The target is a putative PIN family toxin from a toxin-antitoxin system of an Anaerolineae bacterium, or possibly one domain of it: MEIVALIDTNVWVSALINPHGFPAKTRDAWLAGRYKIVVSKPLLEELEDVLHRPRIQQKFGVTEAQAEELLLLITERATPVEISGELHLCRDPRDNCWKQPSSAVATRIVSRDEDITRDQELLAQLKKRRIKAVTVSRFLAELEE

The starting design is an 89-residue minibinder: EKSFVEELKERKRALLDALKSESSDKKSRKTLAKALEKTLKKFEKKYPHFKKNADSSSSEDGQDLFFAWAVLRFIRRLLRKLKEAEKNQ

This is the structural model for those sequences.
């Protein structure tokens, strides 16, 4: 019944860039209390870094105030988790070693990254831990049920 | 008798509102930054393990400590930007 999600950095960033897209609807569903999120310090640091890149602010019009407001909302409301291990199932040479929660608290990983959501070996490993890796659109469809 | 975390929430909200304002007075932003710097120093004195072990701080200490860690990072980031802006004047 209760959904606890780890939201990938690119989903948060996309939600700020396009306030009318599926990523923004995922954020809005969270703000409305439709599900809970988890966050780790490394994940928050990554999000901080990306949101403060000049390209994100200049090209897409994401203001510093919007970025800081989102970051603080996440820290106020998310359940913190520690990264105690890595799933070394990603094959991306750019070190896409996924910062996975070590606890069984999360039941969903929500990402736009097809390397994560279509990787059958990764999906099988996550399923053993009772975690579904889903696209944003699939996640929103699950919330409607 | 507000908790320290509740005081941090109020002060960060005021500073965030100042960031949103296009007509924000520079003197008012500097006054808020000085107050936040003083609050940061009080926090670091009260919780010195956060200063030394920020990356290794256990989130198992609870939601309030995680939030304080995040607000600390926010305050430091903003203070750095305010100092950089003064150098460019």
């Amino acid at each position: 019944m209760e959904i606890v999600a780890l939201i990938d950095t690119n989903v948060w960033v996309s939600a700020l860039i396009n306030p009318h897209g599926f990523p923004a609807k995922t954020r809005d569903a969270w703000l409305a209390g439709r599900y809970k999120i988890v966050v780790s310090k490394p994940l928050l640091e990554e999000l901080e870094d990306v949101l403060h890149r000049p390209r994100i602010q200049q090209k897409f019009g994401v203001t510093e105030a919007q970025a800081e407001e989102l970051l603080l909302l996440i820290t106020e409301r998310a359940t913190p988790v520690e990264i105690s291990g890595e799933l070394h199932l990603c094959r991306d040479p750019r070190d896409n070693c996924w910062k996975q929660p070590s606890s069984a608290v999360a039941t969903r990983i929500v990402s736009r990254d097809e390397d994560i959501t279509r990787d059958q070996e990764l999906l099988a490993q996550l399923k053993k831990r009772r975690i579904k890796a889903v696209t944003v659109s699939r996640f929103l469809a699950e919330l409607e049920e | 008798e507000k908790s320290f975390v509740e005081e941090l929430k109020e002060r960060k909200r005021a500073l965030l509102d100042a960031l949103k304002s296009e007509s924000s007075d520079k003197k008012s932003r500097k006054t808020l930054a000085k107050a936040l710097e003083k609050t940061l120093k009080k926090f670091e004195k009260k919780y010195p393990h956060f200063k030394k072990n920020a990356d290794s701080s256990s989130s198992e200490d609870g939601q309030d400590l995680f939030f304080a860690w995040a607000v600390l990072r926010f305050i430091r980031r903003l203070l750095r930007k305010l100092k950089e802006a003064e150098k460019n004047q």

The site on the target is mostly helical. It includes the nonpolar Val39, Leu44, Leu72 and Pro80, along with Thr75, Lys41, His52 and glutamates at 45, 48, 64, 68, 69 and 76. The binder meets it mainly with helix 3, helped by helix 1 and a loop. All structures and outcomes here are computed, and none is measured. Each mutant is compared with the parent sequence, meaning the best design so far.

Binder Arg77, in helix 3, forms salt bridges with target Glu48 and Glu68 and rests against His52. Should we expect R77K to boost binding?

Result: No, expect a steep decline in predicted binding. The mutant cannot be placed on the target with confidence. Lysine keeps the charge, so the likely loss is arginine's reach and its broad guanidinium group, which can span neighboring carboxylates.

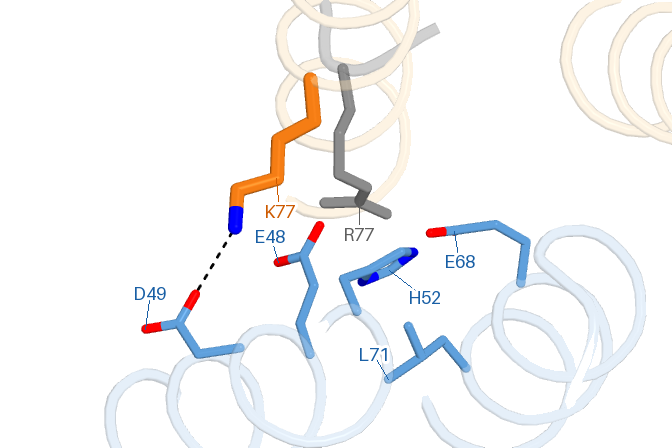
R77K near target Glu48, His52 and Glu68, with the old side chain in gray, the new one in orange and target residues in blue. Dashes in these pictures mark polar contacts in a single prediction; some don't hold up in repeat predictions, and the text doesn't count them.

Binder Leu78, also in helix 3, has no lasting contact with the target. Up, down or flat: how does L78T affect binding?

Result: Up, by prediction, and this mutant becomes the parent sequence. Thr78 only grazes target Glu64. Elsewhere, binder Ser57 loses a hydrogen bond to the backbone of target Lys41, and binder Glu60 no longer sits near the like charge of target Glu82. Less repulsion may help, but the contacts offer no clear explanation.

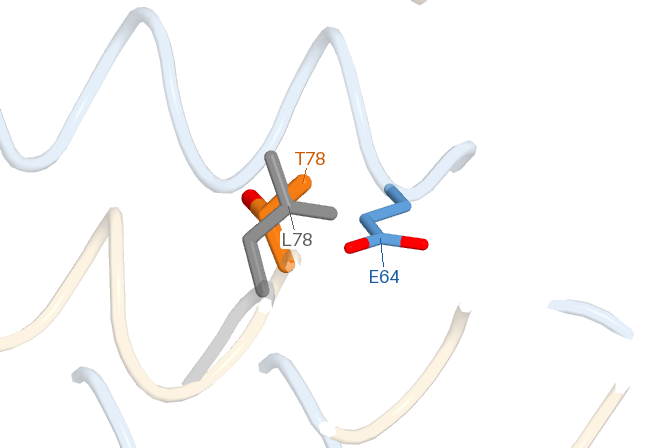
L78T beside target Glu64.

Binder Phe67, in helix 3, lies against target Thr75 and Glu76. Is F67T likely to strengthen binding?

Result: No, it is predicted to weaken it. Thr67 scarcely reaches target Thr75. Binder Gln63 shifts a hydrogen bond from the backbone of target Glu76 to that of Thr75, while binder Leu19 and Phe74 lose touch with target Ala65 and Leu72, respectively. Threonine is probably too short to replace the ring, and its branched shape suits a helix poorly.

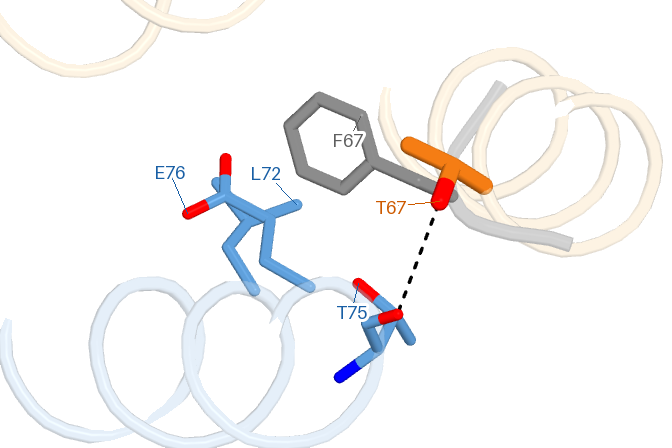
F67T with target Leu72, Thr75 and Glu76.

Binder Asp55, in a loop, touches target Lys41 and lies near the like charge of Glu82. Is D55E a neutral change for binding?

Result: Yes, it is predicted to be neutral, and Asp55 stays. Glu55 still touches target Lys41, adds a hydrogen bond to its backbone and avoids Glu82. A bond from a loop at the rim may be worth little when it has to compete with water.

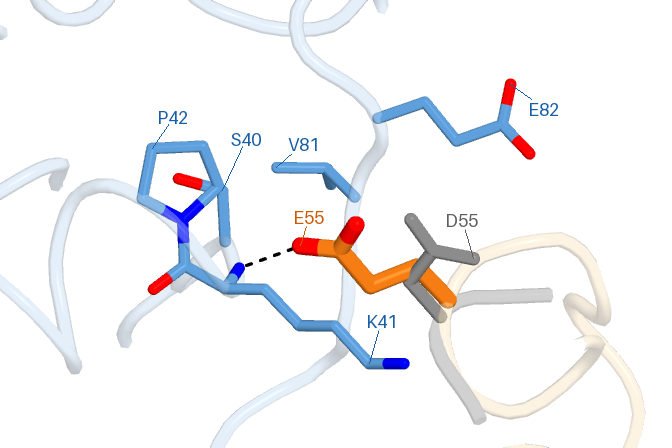
D55E near target Lys41 and Glu82.

Binder Phe74, in helix 3, sits against target Glu68 and Leu72. If F74W were adopted, would it be worth keeping?

Result: No, predicted binding declines. Trp74 keeps the contact with target Glu68 but loses Leu72, and binder Leu19 parts from target Ala65. The larger ring seems to fit less well, giving up nonpolar contact despite its extra surface.

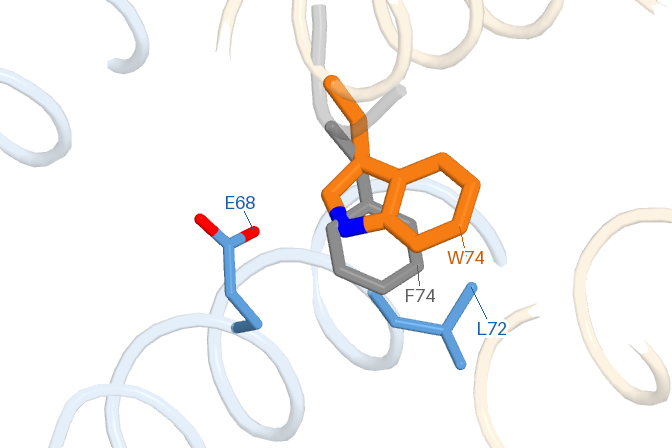
F74W with target Glu68 and Leu72.

Return to binder Phe67, resting on target Thr75 and Glu76. Should we expect F67Q to boost binding?

Result: No, expect little change in predicted binding, so Phe67 remains. Gln67 hydrogen-bonds to the backbone of target Thr75. The same surrounding contacts disappear as with threonine, but now binder Arg13 reaches target Leu72 and binder Lys20 reaches target Ala65. These gains plausibly offset the missing ring, so the position need not be aromatic.

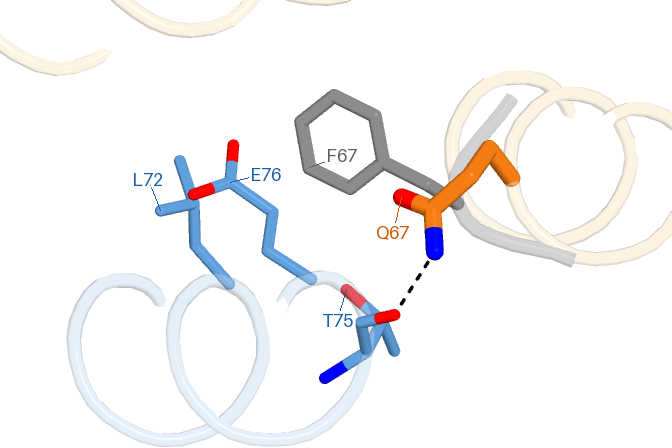
F67Q with target Leu72, Thr75 and Glu76.

Consider again binder Phe74, against target Glu68 and Leu72. Up, down or flat: what does F74H do to binding?

Result: Sharply down in the prediction, with no reliable bound arrangement. Histidine is smaller and more polar, probably a poor partner for a leucine. Taken with tryptophan, it suggests that both the size and the nonpolar character of phenylalanine matter here.

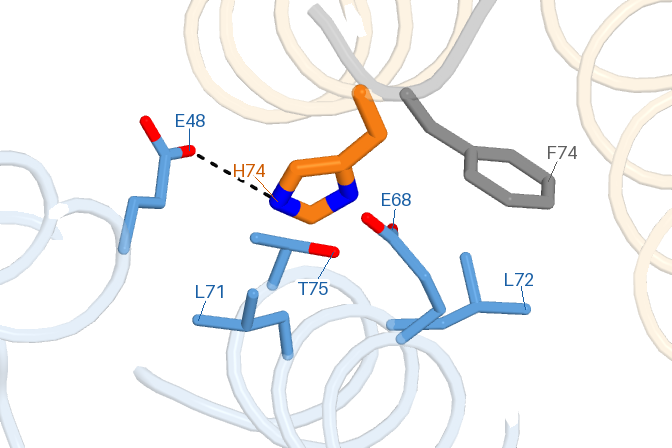
F74H among target Glu68, Leu71, Leu72 and Thr75.

Binder Arg73, in helix 3, forms salt bridges with target Glu45 and Glu48 and also leans on the latter. Is R73H likely to strengthen binding?

Result: No, it is predicted to weaken it greatly, and the position of the binder becomes uncertain. Histidine is shorter and mostly uncharged at neutral pH, so it presumably cannot serve these glutamates as arginine does.

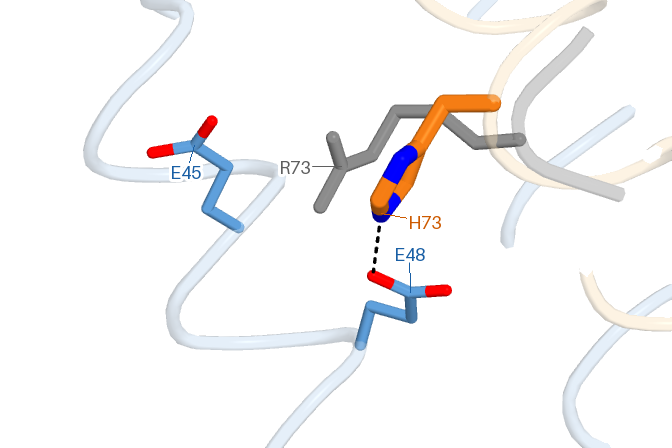
R73H facing target Glu45 and Glu48.

Binder Ala70, in helix 3, touches target Thr75. Is A70V neutral as far as binding goes?

Result: No, it is predicted to be highly detrimental, and no convincing complex emerges. Valine adds bulk right beside the backbone. If helix 3 passes close to the target here, that bulk could hold the neighboring side chains away from their partners.

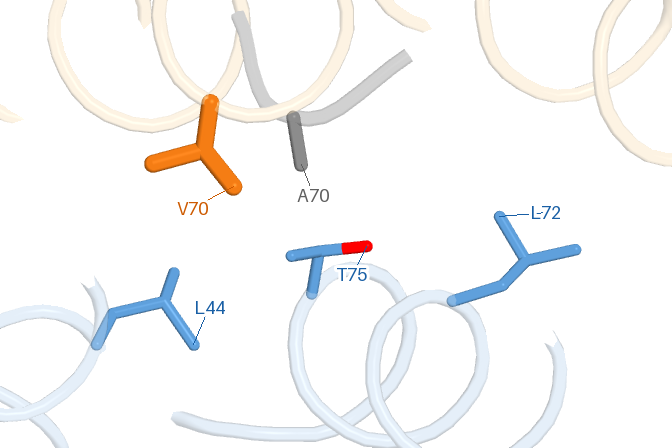
A70V near target Leu44, Leu72 and Thr75.

Binder Thr31, in helix 2, makes no regular contact with the target, and binder Gly62, in helix 3, just brushes target Pro80. Would T31K and G62R together be worth keeping?

Result: Yes, predicted binding improves, and both enter the parent sequence. Lys31 makes no regular contact either, and Arg62 still only brushes target Pro80, so direct contacts do not explain the gain. Added positive charge may suit the acidic site, or the helices may be steadier. Neither mutation can be credited alone.

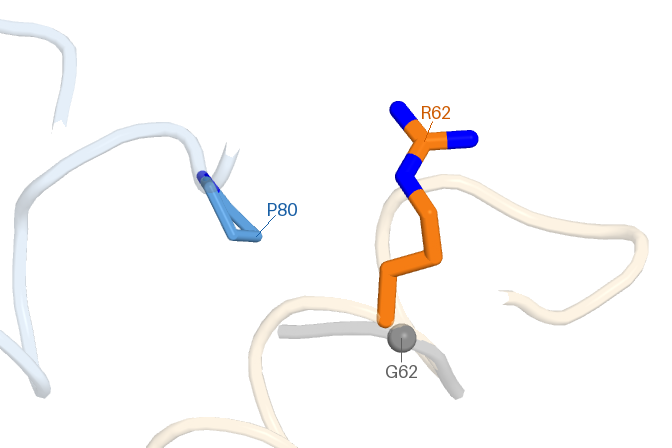
G62R beside target Pro80.

Binder Ser58, in a loop, has no consistent target partner, while binder Lys81, in helix 3, lies against target Glu64 and forms a salt bridge with it. Should we expect S58D with K81F to boost binding?

Result: No, expect a decline in predicted binding. Neither new residue keeps a contact with the target. The pair removes a salt bridge and makes the binder more negative against an acidic surface, but this mutant cannot tell us which mutation is responsible.

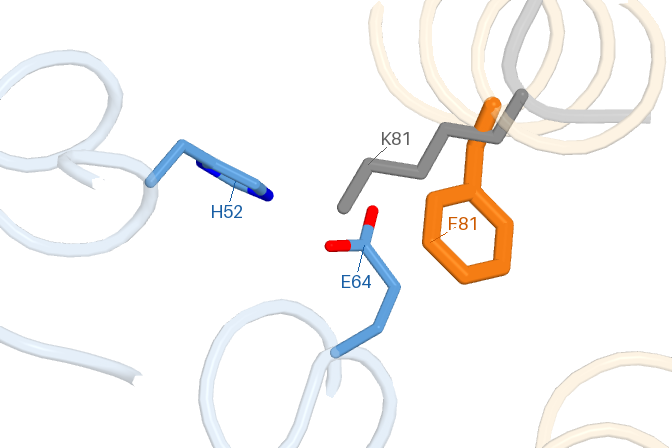
K81F near target His52 and Glu64.

Back to binder Ala70 and its contact with target Thr75. Up, down or flat: how does A70G affect binding?

Result: Up, in the prediction, and Gly70 joins the parent sequence. It only skims target Leu72 and Thr75. Binder Leu19 gains contact with target Glu64 and Glu68, while binder Phe66 loses target Ser40. Glycine usually costs a helix some stability, but here the missing methyl group may let the binder settle more snugly, consistent with the outcome for valine.

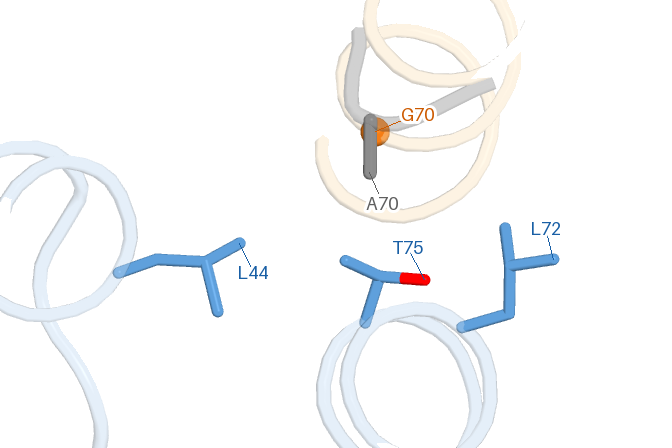
A70G near target Leu44, Leu72 and Thr75.

Binder Lys81 still rests on target Glu64 and pairs with its charge. Is K81F by itself likely to strengthen binding?

Result: No, it is predicted to be neutral, and Lys81 stays. Phe81 lies against target Glu64 without a salt bridge. Binder Arg77 trades its contact with target His52 for closer packing on Glu68, and binder Gln63 loses its bond to the backbone of target Glu76. The charge at 81 looks dispensable. That casts suspicion on S58D in the earlier pair, although the parent sequence has since changed.

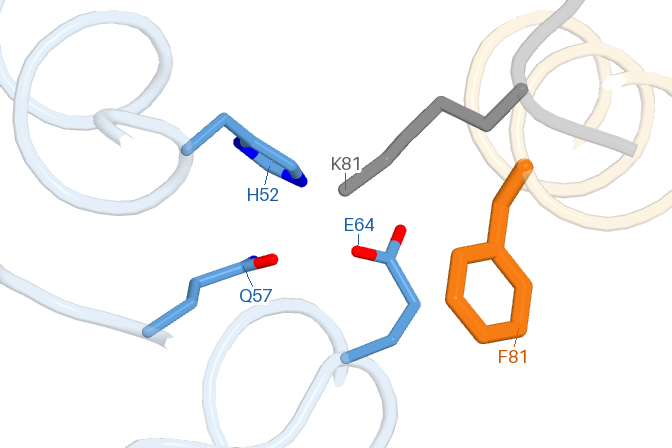
K81F with target His52, Gln57 and Glu64.

Binder Phe67 covers target Thr75 and Glu76, and binder Gly70 lightly touches target Leu72 and Thr75. Is F67Y with G70Y a neutral change?

Result: No, the pair is predicted to be strongly detrimental. Tyr67 keeps the old contacts. Tyr70 presses on target Leu44, Glu48, Leu71, Leu72 and Thr75 and hydrogen-bonds to Glu68, and binder Phe66 regains target Ser40. More contact evidently need not mean a better design. Crowding at 70 would fit the other substitutions there, but a contribution from F67Y cannot be excluded.

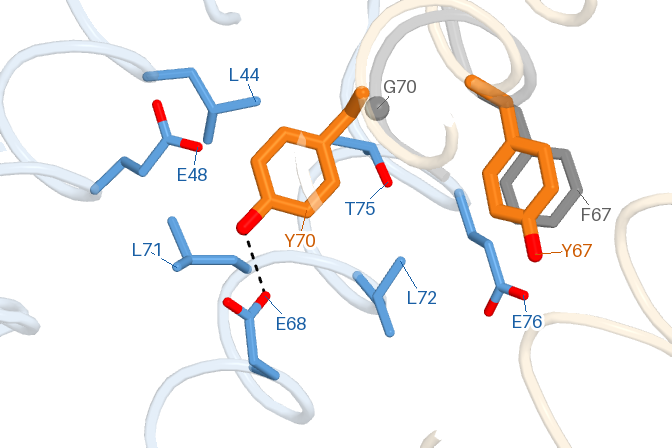
G70Y and F67Y among target Leu44, Glu48, Glu68, Leu72, Thr75 and Glu76.

Binder Ser59, at the start of helix 3, has no lasting target contact in this parent sequence. If S59A were adopted, would it be worth keeping?

Result: Not especially. Predicted binding barely changes, and Ser59 is retained. Ala59 also stays clear of the target, so this small swap probably has little to act on.

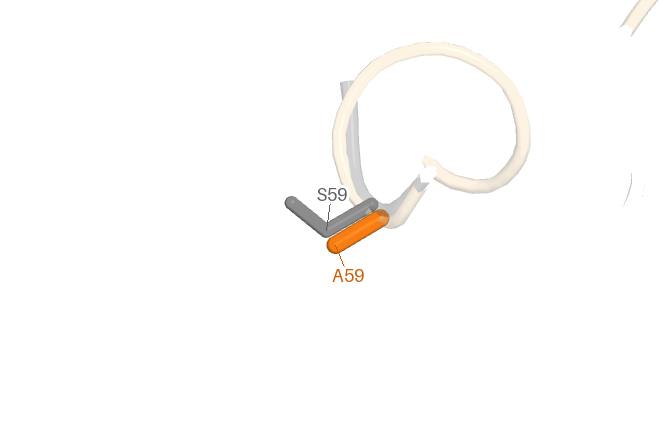
S59A, with no target residue close enough to be drawn.

Binder Leu19, in helix 1, nestles against target Glu64, Ala65 and Glu68, and binder Arg73 lies along target Glu45 and Glu48, forming salt bridges with them. Should we expect L19R with R73K to boost binding?

Result: No, expect a large drop in predicted binding. Arg19 forms a salt bridge with target Glu64 but leaves Ala65 and Glu68. Lys73 keeps only the bridge to target Glu48. Binder Lys20 also loses its bridge to target Glu69, and binder Arg77 its hydrogen bond to target His52. The new charge pair apparently cannot repay these losses, though we cannot divide the blame between the mutations.

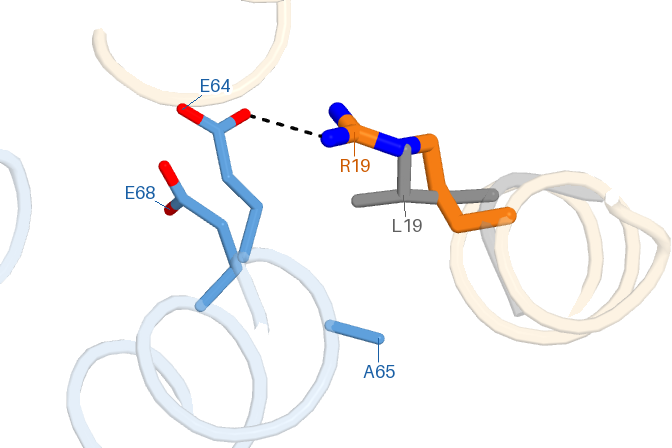
L19R with target Glu64, Ala65 and Glu68.

Binder Lys20, in helix 1, touches target Ala65 and forms a salt bridge with Glu69. Up, down or flat: how does K20Y affect binding?

Result: Flat, by prediction, so Lys20 stays. Tyr20 lies against target Ala65 and Glu69 and hydrogen-bonds to the glutamate. Ring contact and a hydroxyl group seem a fair exchange for the charge pair.

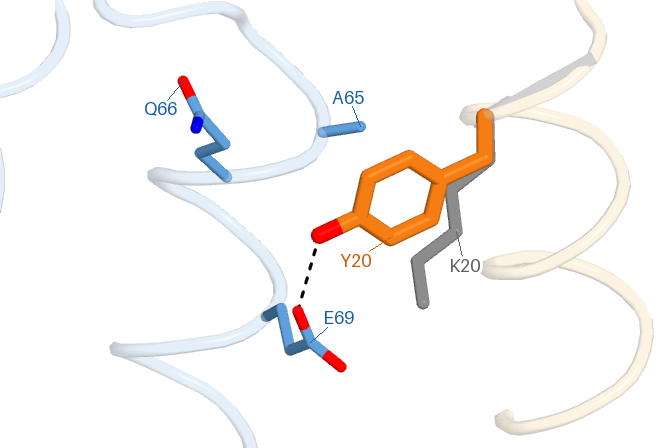
K20Y with target Ala65, Gln66 and Glu69.

Binder Lys81 has its contact and salt bridge with target Glu64, while Gln89, at the binder's C terminus, has no regular partner on the target. Is K81F with Q89A likely to strengthen binding?

Result: No, the pair is predicted to be neutral and is not adopted. Phe81 again rests on target Glu64, and binder Arg77 again gives up target His52 while packing on Glu68. Ala89 stays out of the interface. The resemblance to K81F alone suggests that Q89A contributes little.

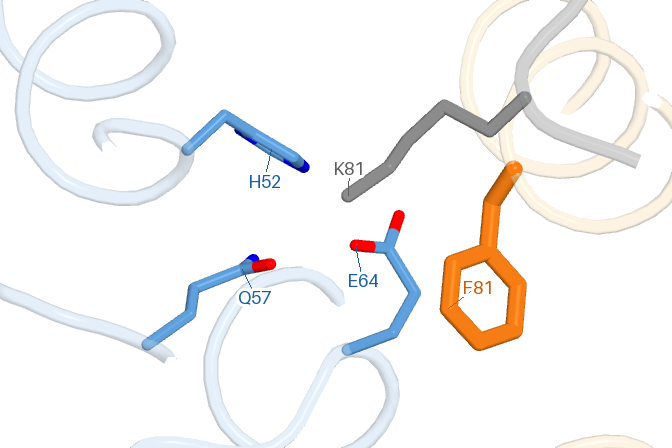
K81F beside target His52, Gln57 and Glu64.

Binder Arg77 bridges to target Glu48 and Glu68, lies against Glu48 and His52, and hydrogen-bonds to the histidine. Is R77Y neutral for binding?

Result: No, it is predicted to be very detrimental. Tyr77 touches target His52, Glu64 and Glu68 and hydrogen-bonds to Glu64, but cannot form salt bridges. Binder Arg73 picks up a bridge to target Glu68, yet binder Leu19 loses target Glu64, and binder Gln63 loses its bonds to the backbone of target Thr75 and Glu76. Since lysine also fares badly, this position appears to need arginine's charge and shape together.

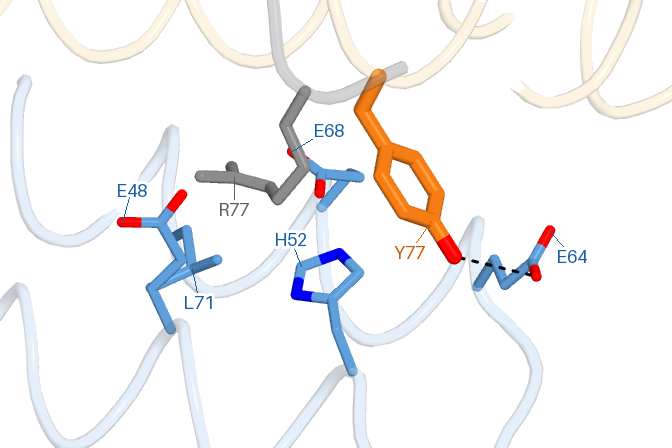
R77Y among target Glu48, His52, Glu64 and Glu68.

The best design overall carries T31K, G62R, A70G and L78T. It is predicted to bind far better than the starting design, and its interface is modelled with confidence. Its sequence is: EKSFVEELKERKRALLDALKSESSDKKSRKKLAKALEKTLKKFEKKYPHFKKNADSSSSEDRQDLFFAWGVLRFIRRTLRKLKEAEKNQ

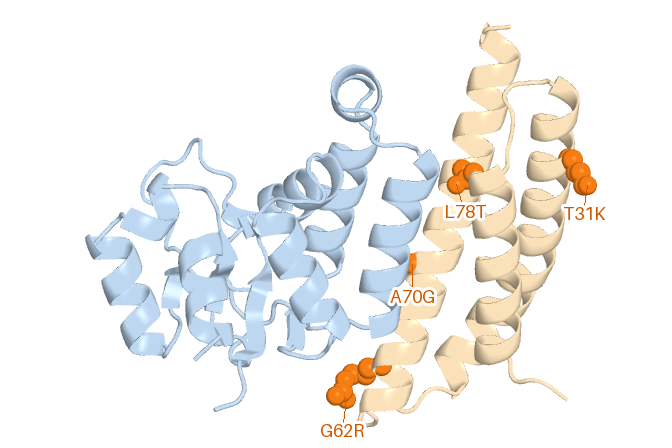
The whole final complex, with the target in pale blue, the binder in pale orange and the side chains that differ from the start as orange spheres.

What, then, does this target want from a binder? The predictions favor a close-fitting helix 3 with arginines at 73 and 77, the first facing target Glu45 and Glu48 and the second facing Glu48, His52 and Glu68. They favor phenylalanine at 74, against target Leu72, and the smallest possible residue at 70. Binder position 67 accepts phenylalanine or glutamine beside target Thr75.

The modelled interface also rests on residues that were never varied. Binder Phe66 and Trp69 cover the patch around target Lys41 and Leu44, and binder Gln63 hydrogen-bonds to the target backbone at Thr75, Glu76 and Ala78. From helix 1, binder Lys12 meets target Leu72 and Glu76, and binder Leu16 meets target Glu69. Nearby, binder Leu19 lies over target Ala65, though its role was never tested alone.

The predictions leave more freedom at binder positions 20, 55, 59 and 81, and they favor Thr78 and the pairing of Lys31 with Arg62 for reasons the contacts leave open. They argue against adding bulk at 70, putting threonine at 67, swapping Phe74 for a larger or more polar ring, and replacing either central arginine. Even lysine, with the same charge, is predicted to be a poor substitute at 77.